Interviewer: This site on a carrier domain-containing protein mixes greasy side chains with acidic and small polar ones. How does a minibinder cover the first kind while accommodating the rest?

The target is: MTASRPLPGDQAETEIRGWLIDRLSESLSRPRHEINPDMPFIECGLDSVAALSLFGDIEEKFGLYLEPAIAWEYHPTVTAMAAYLASEAGASA

The starting binder is: PRRLLRRYRRIFRRDRVRKLKRALRRARREGRRLSRRQQRILVSLTRIIVAYYMKKWAAEAGEPFDAEDFLDLSLEELDEILEEAEEAEEAEQ

Structure prediction before any mutation:
Amino acid sequence: MTASRPLPGDQAETEIRGWLIDRLSESLSRPRHEINPDMPFIECGLDSVAALSLFGDIEEKFGLYLEPAIAWEYHPTVTAMAAYLASEAGASA
Amino acid sequence: PRRLLRRYRRIFRRDRVRKLKRALRRARREGRRLSRRQQRILVSLTRIIVAYYMKKWAAEAGEPFDAEDFLDLSLEELDEILEEAEEAEEAEQ
Repeated sequence: MTASRPLPGDQAETEIRGWLIDRLSESLSRPRHEINPDMPFIECGLDSVAALSLFGDIEEKFGLYLEPAIAWEYHPTVTAMAAYLASEAGASA
Repeated sequence: PRRLLRRYRRIFRRDRVRKLKRALRRARREGRRLSRRQQRILVSLTRIIVAYYMKKWAAEAGEPFDAEDFLDLSLEELDEILEEAEEAEEAEQ
């Protein structure tokens, strides 16, 4: 039996950041380099429909629920959200 | 709704109103296909986004902003305010 090994926190966070950037790039129809990971999601141009879809994708990928309004207040950027999701993935292990 | 237009008329520029109207119209259209839970989340996210931009634009204009003015507005009420703001802007041209 080989249990799924948690990634090192730095590497897991980096991979989650890239995934979030991909989701925003696709949702906003902009190249990855135009996505500022330290800009609040709201300022990136994400509307409520796209935000609802993003949170659905997060729930599916990570198996956890985020109250979107509260999540955006506490984890408002790609960088902050990636750190949070990496921490949650490691903690649940 | 006309009280809110009067209170915040200095920040209701045409380009800002159009931005919010596009997002709001998409939310109303896409929301018809969502579950009741998803619709509540969508409304909450839409209010958050509108309030965020209104607060930002009020600060840029040196005007006060009170998020409580927007707490109980439906998407339809928000759309009516934005429509009236756009019409008022055109009349002042």

Designer: It lays its third helix across the site, with the second alongside, where binder R26 forms a salt bridge with target D47. Every structure and binding effect discussed here is computed, not measured.

Interviewer: The first trial changes the binder with T46H/I49L. What happens?

Designer: Predicted affinity decreases sharply, and no reliable pose emerges. On helix 3, T46 hydrogen-bonds to target S48, while I49 rests against target I42, D47, S48 and W72. A bulky ring or a differently branched side chain may not fit there.

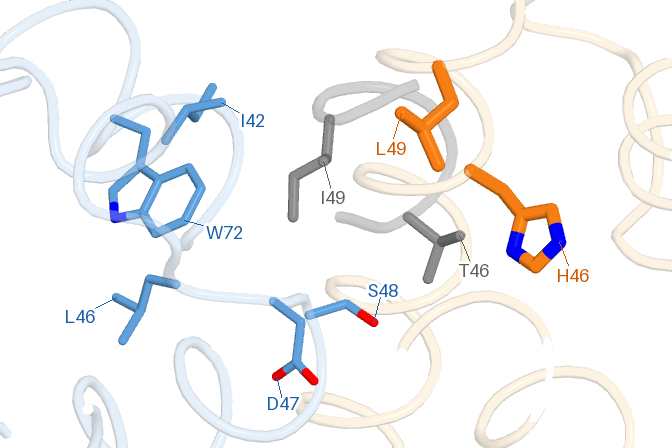
T46H/I49L laid onto the earlier pose near target S48 and W72, with old side chains gray, new ones orange and target residues blue. Only one of the repeated predictions is pictured each time, with dashes for its possible hydrogen bonds; only those that persist from model to model count as bonds in the text.

Interviewer: What about A23T/Y52Q?

Designer: The modelled interaction gets stronger, making this the running best. Position 23, on helix 2, has no steady contact either way. Y52, on helix 3, touches target I42 and hydrogen-bonds to E43; glutamine keeps I42 and bonds to target W72 instead. A slim, flexible amide may suit that spot, though the changes aren't tested separately.

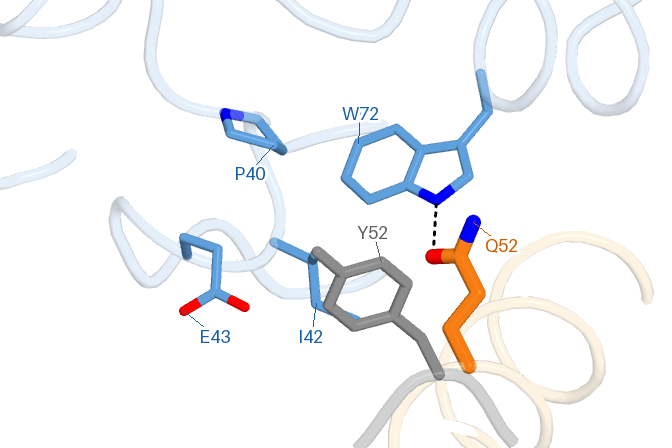
Y52Q with target I42, E43 and W72.

Interviewer: Building on that, R37Q/I49V?

Designer: That is expected to reduce affinity. Helix 3's R37 only grazes target Y65, and glutamine has no steady partner. Valine, one carbon shorter than isoleucine, keeps target S48 and W72 but loses I42 and D47, plausibly the greater cost.

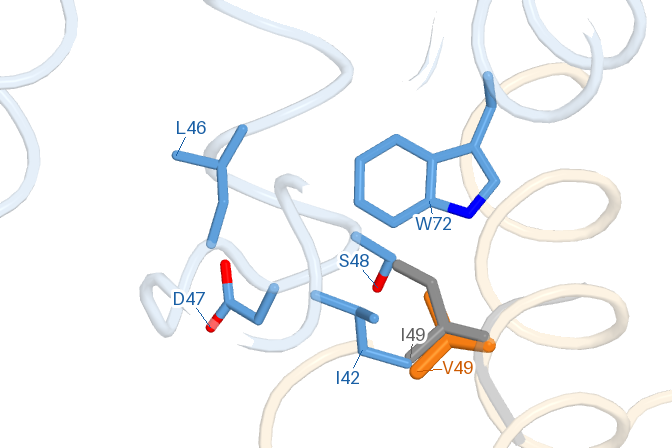
I49V with target I42, D47, S48 and W72.

Interviewer: And A27R/L42Q?

Designer: The variant is expected to be a much weaker binder, with no dependable placement. Helix 2's A27 brushes target S48 and V49, and helix 3's L42 lies against those and target L52. Arginine may crowd the site, and glutamine may be too polar for it.

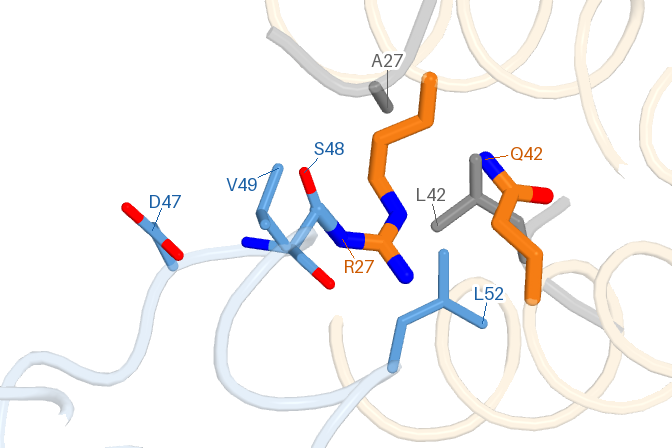
L42Q/A27R with target S48, V49 and L52.

Interviewer: How does E30D/R37Y fare?

Designer: It is predicted to be very harmful. The shorter acid on helix 2 still touches target V49, and tyrosine gains a hydrogen bond to target Y65. But binder R26 loses its packing against target D47 and V49, and binder L45 loses target S48, which may outweigh the new bond.

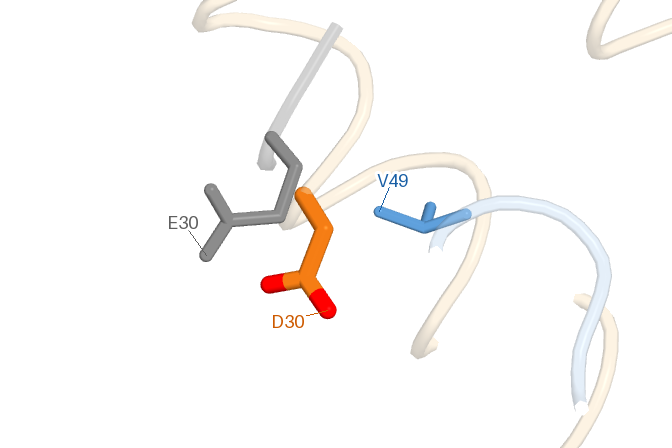
E30D with target V49.

Interviewer: Suppose the changes are E30I/Q52W?

Designer: The modelled interaction gets far weaker. Isoleucine keeps the contact with target V49. Tryptophan reaches target I42 and E43 but gives up the hydrogen bond to target W72, which binder I49 also stops touching. The large ring may disrupt the fit around W72.

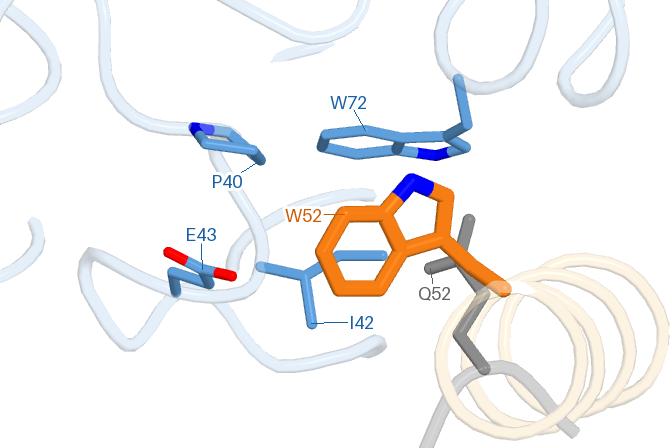
Q52W with target I42, E43 and W72.

Interviewer: What does Q52V/Y53H do?

Designer: Predicted affinity decreases steeply, and the pose becomes uncertain. Both original helix 3 residues touch target I42. Valine's side chain cannot reproduce glutamine's hydrogen bond to target W72, and histidine offers less surface than tyrosine; either could matter.

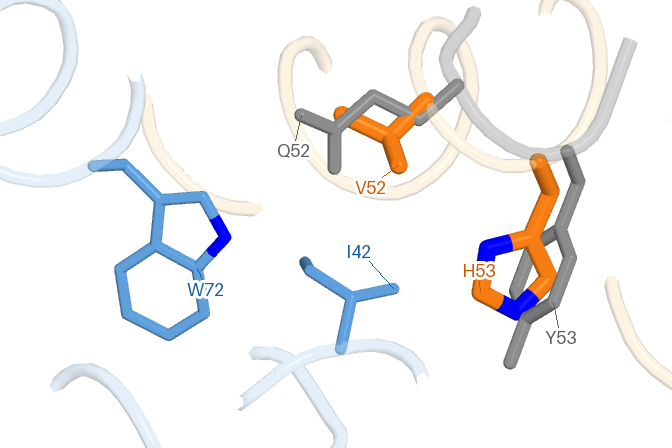
Q52V/Y53H with target I42 and W72.

Interviewer: And E30R/R37A/Q52V/Y53H?

Designer: This too is expected to reduce affinity greatly, without a trustworthy pose. Reversing the charge beside target V49 and trimming the side chain near target Y65 fail to rescue the previous pair.

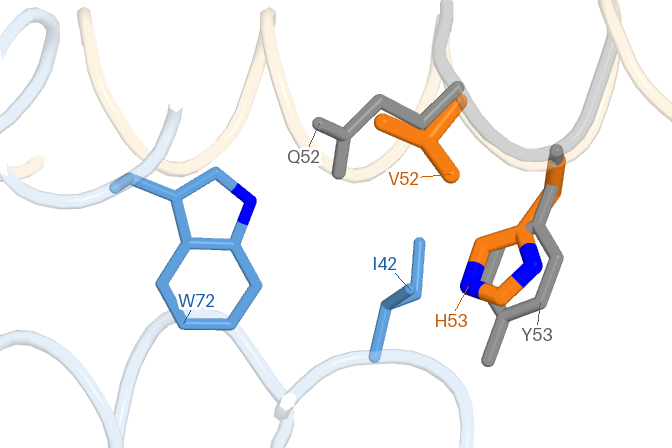
Q52V/Y53H laid onto the earlier pose near target I42 and W72.

Interviewer: What comes of A27K/I48F?

Designer: A much weaker binder is predicted. Lysine hydrogen-bonds to target S48. On helix 3, I48 touches only target A69, whereas phenylalanine adds target I42, W72 and E73. However, the binder shifts, and although its E30 and S44 gain hydrogen bonds, R26 loses target V49 and the salt bridge to D47. The added contacts seem to cost the original seating.

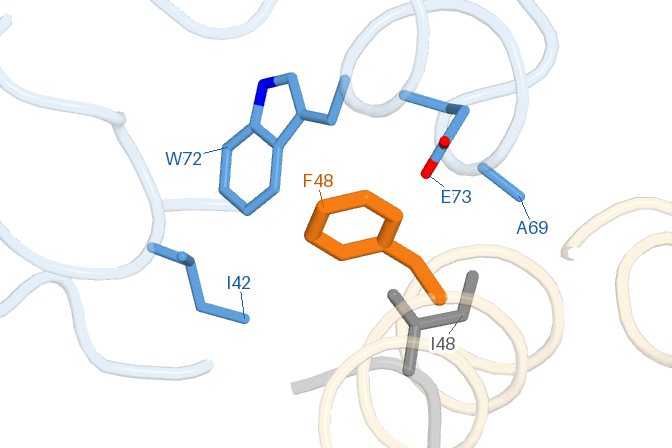
I48F with target I42, A69, W72 and E73.

Interviewer: Next, R26Q/A27L/R37K/L45F?

Designer: The combination is predicted to be very harmful, leaving no credible pose. Glutamine lacks the charge for the salt bridge to target D47. Helix 3's L45 nestles among target S48, A51, L52, F55, P68 and W72, where a rigid ring may not fit. The peripheral changes at 27 and 37 could also contribute.

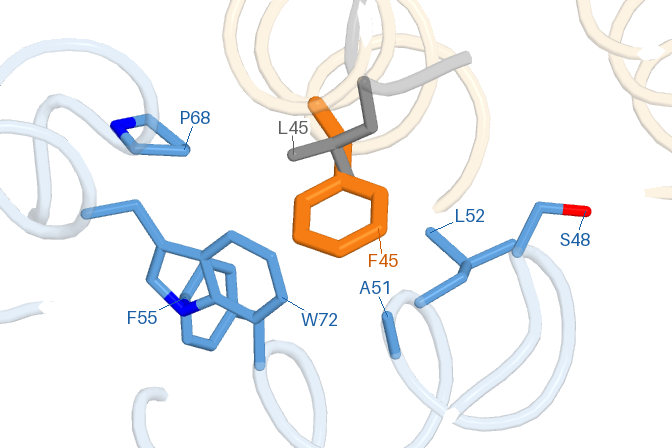
L45F with target A51, L52, F55, P68 and W72.

Interviewer: What about R37E/I49A?

Designer: Predicted affinity decreases heavily, and the binder finds no convincing position. Alanine probably leaves a gap between target I42 and W72, though the charge reversal near target Y65 may share the blame.

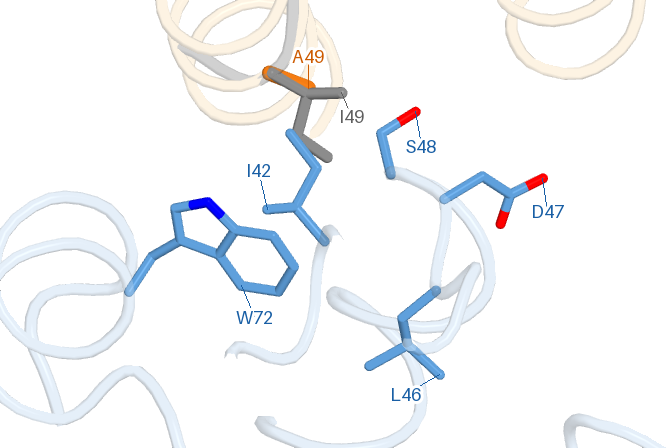
I49A laid onto the earlier pose near target I42, S48 and W72.

Interviewer: And L34G/L45F/I49T/Q52L?

Designer: The modelled interaction gets much weaker, again with an unresolved pose. Glycine removes a loop side chain that skims target L52. The other changes alter size or polarity at three positions contacting target W72, so no single cause stands out.

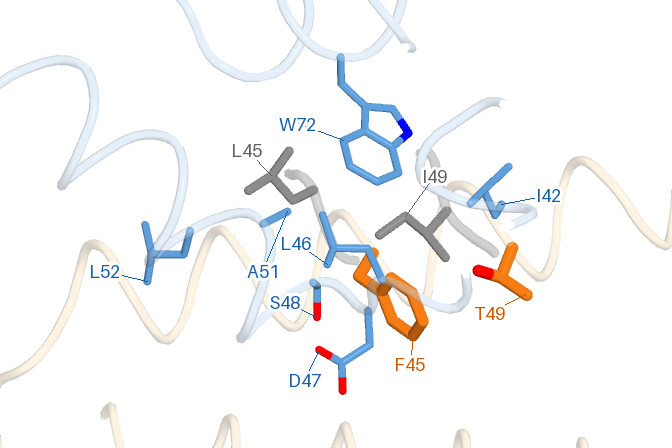
L45F/I49T laid onto the earlier pose near target I42, L52 and W72.

Interviewer: How about L45I/I49L?

Designer: The swap is expected to reduce affinity severely. Both residues keep their other partners, but both lose target W72. Since leucine and isoleucine are isomers, this suggests that the position of the branch matters as well as greasiness.

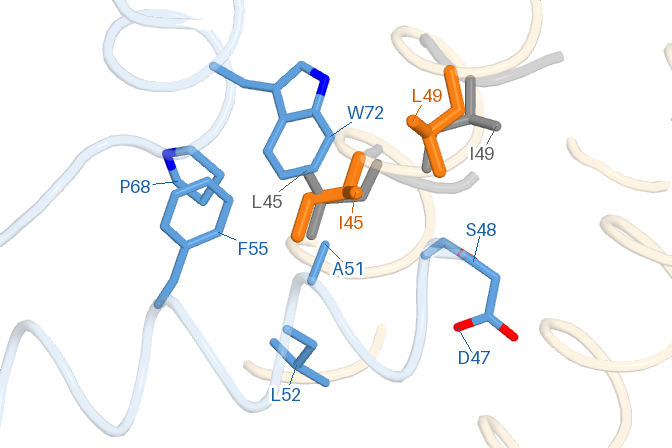
L45I/I49L with target S48, L52, P68 and W72.

Interviewer: What happens with R3Y/Y53H?

Designer: Predicted affinity increases, and this becomes the running best. Position 3, on helix 1, has no steady target contact before or after. Histidine keeps target I42, while binder L45 loses target S48, so the contacts don't explain the gain. Histidine's tolerance here does suggest that valine was the trouble in Q52V/Y53H.

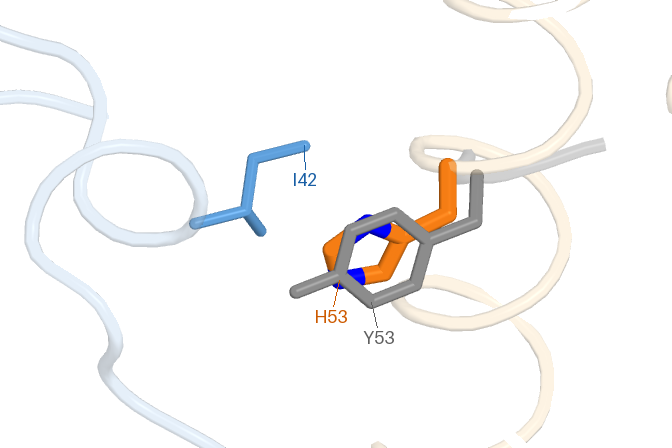
Y53H with target I42.

Interviewer: From there, R7K/I41M?

Designer: A weaker binder is expected. Position 7, on helix 1, stays without a steady partner, and methionine on helix 3 keeps isoleucine's contacts with target L52 and P68. Binder L45 regains target S48 and binder K56 gains a salt bridge to target E43, but binder I49 loses target I42. That loss may count for more.

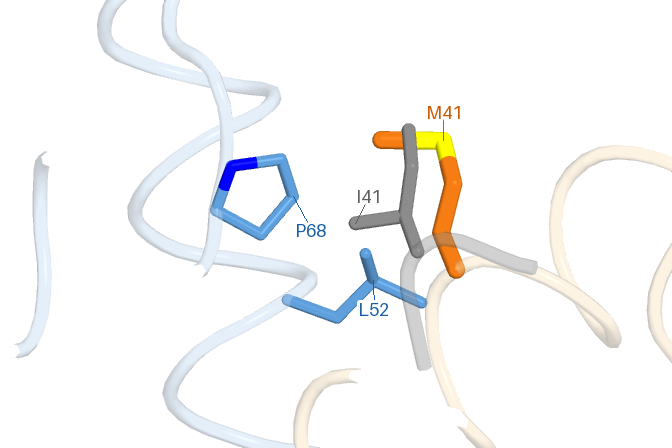
I41M with target L52 and P68.

Interviewer: And L42V/T46N/I49K/K56R?

Designer: That set is predicted to be very harmful, and no firm pose results. Valine shortens the side chain against target V49 and L52, asparagine alters the hydrogen-bonding partner of target S48, and lysine puts a charge between target I42 and W72. Any could be responsible; K56, further along helix 3, only brushes target E43.

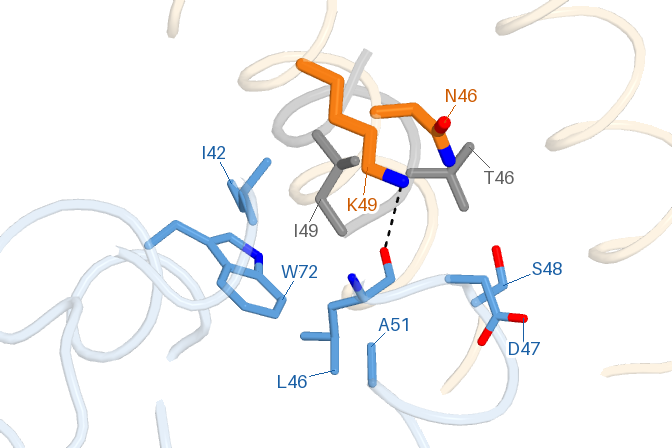
I49K/T46N with target I42, S48 and W72.

Interviewer: What about S44E/A59E/A67P/E84A?

Designer: These changes are expected to enhance affinity, giving a new running best. On helix 3, serine 44 hardly reaches target A69, while the longer glutamate rests against it. Positions 59 on helix 3, 67 in a loop and 84 on helix 4 have no steady contact either way. They might act through the fold, so glutamate 44 cannot take sole credit.

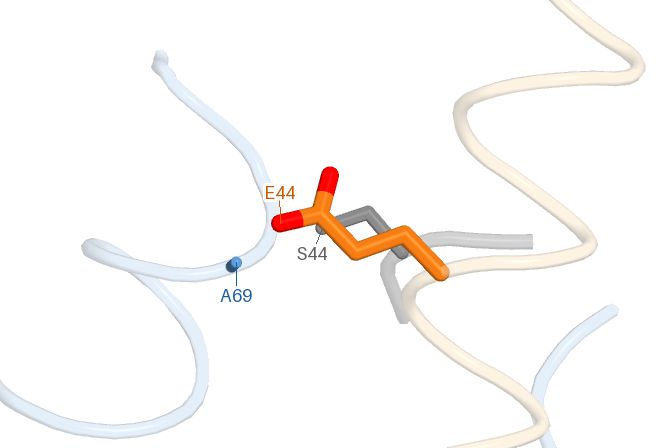
S44E with target A69.

Interviewer: Which design comes out best overall?

Designer: That one, which carries R3Y/A23T/S44E/Y52Q/Y53H/A59E/A67P/E84A. It is predicted to bind far more strongly than the start, with a confidently modelled interface in which binder T23 now touches target D47.

Its sequence is: PRYLLRRYRRIFRRDRVRKLKRTLRRARREGRRLSRRQQRILVELTRIIVAQHMKKWAEEAGEPFDPEDFLDLSLEELDEILEAAEEAEEAEQ

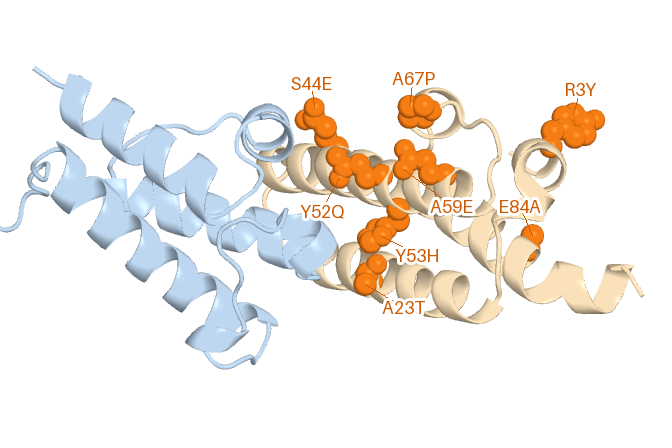
The final complex, with the target pale blue, the binder pale orange and side chains that differ from the start as orange spheres.

Interviewer: So what does this target want from a binder?

Designer: The predictions favor keeping the hydrophobic face of helix 3: I41 and L42 against target L52, I48 against target A69, and especially L45 and I49, shaped to meet target W72. Around it, they favor a small hydroxyl at 46 for target S48, a slim amide at 52 for target W72, and arginine at 26 for target D47, with E30 beside target V49. Histidine at 53 and glutamate at 44 suit the edges.

Most of these preferences are inferred from combined changes. The predictions disfavor shrinking, charging or rebranching the core side chains, placing bulky rings at 45, 48 or 52, and gaining peripheral contacts at the expense of those with target W72, I42 and D47.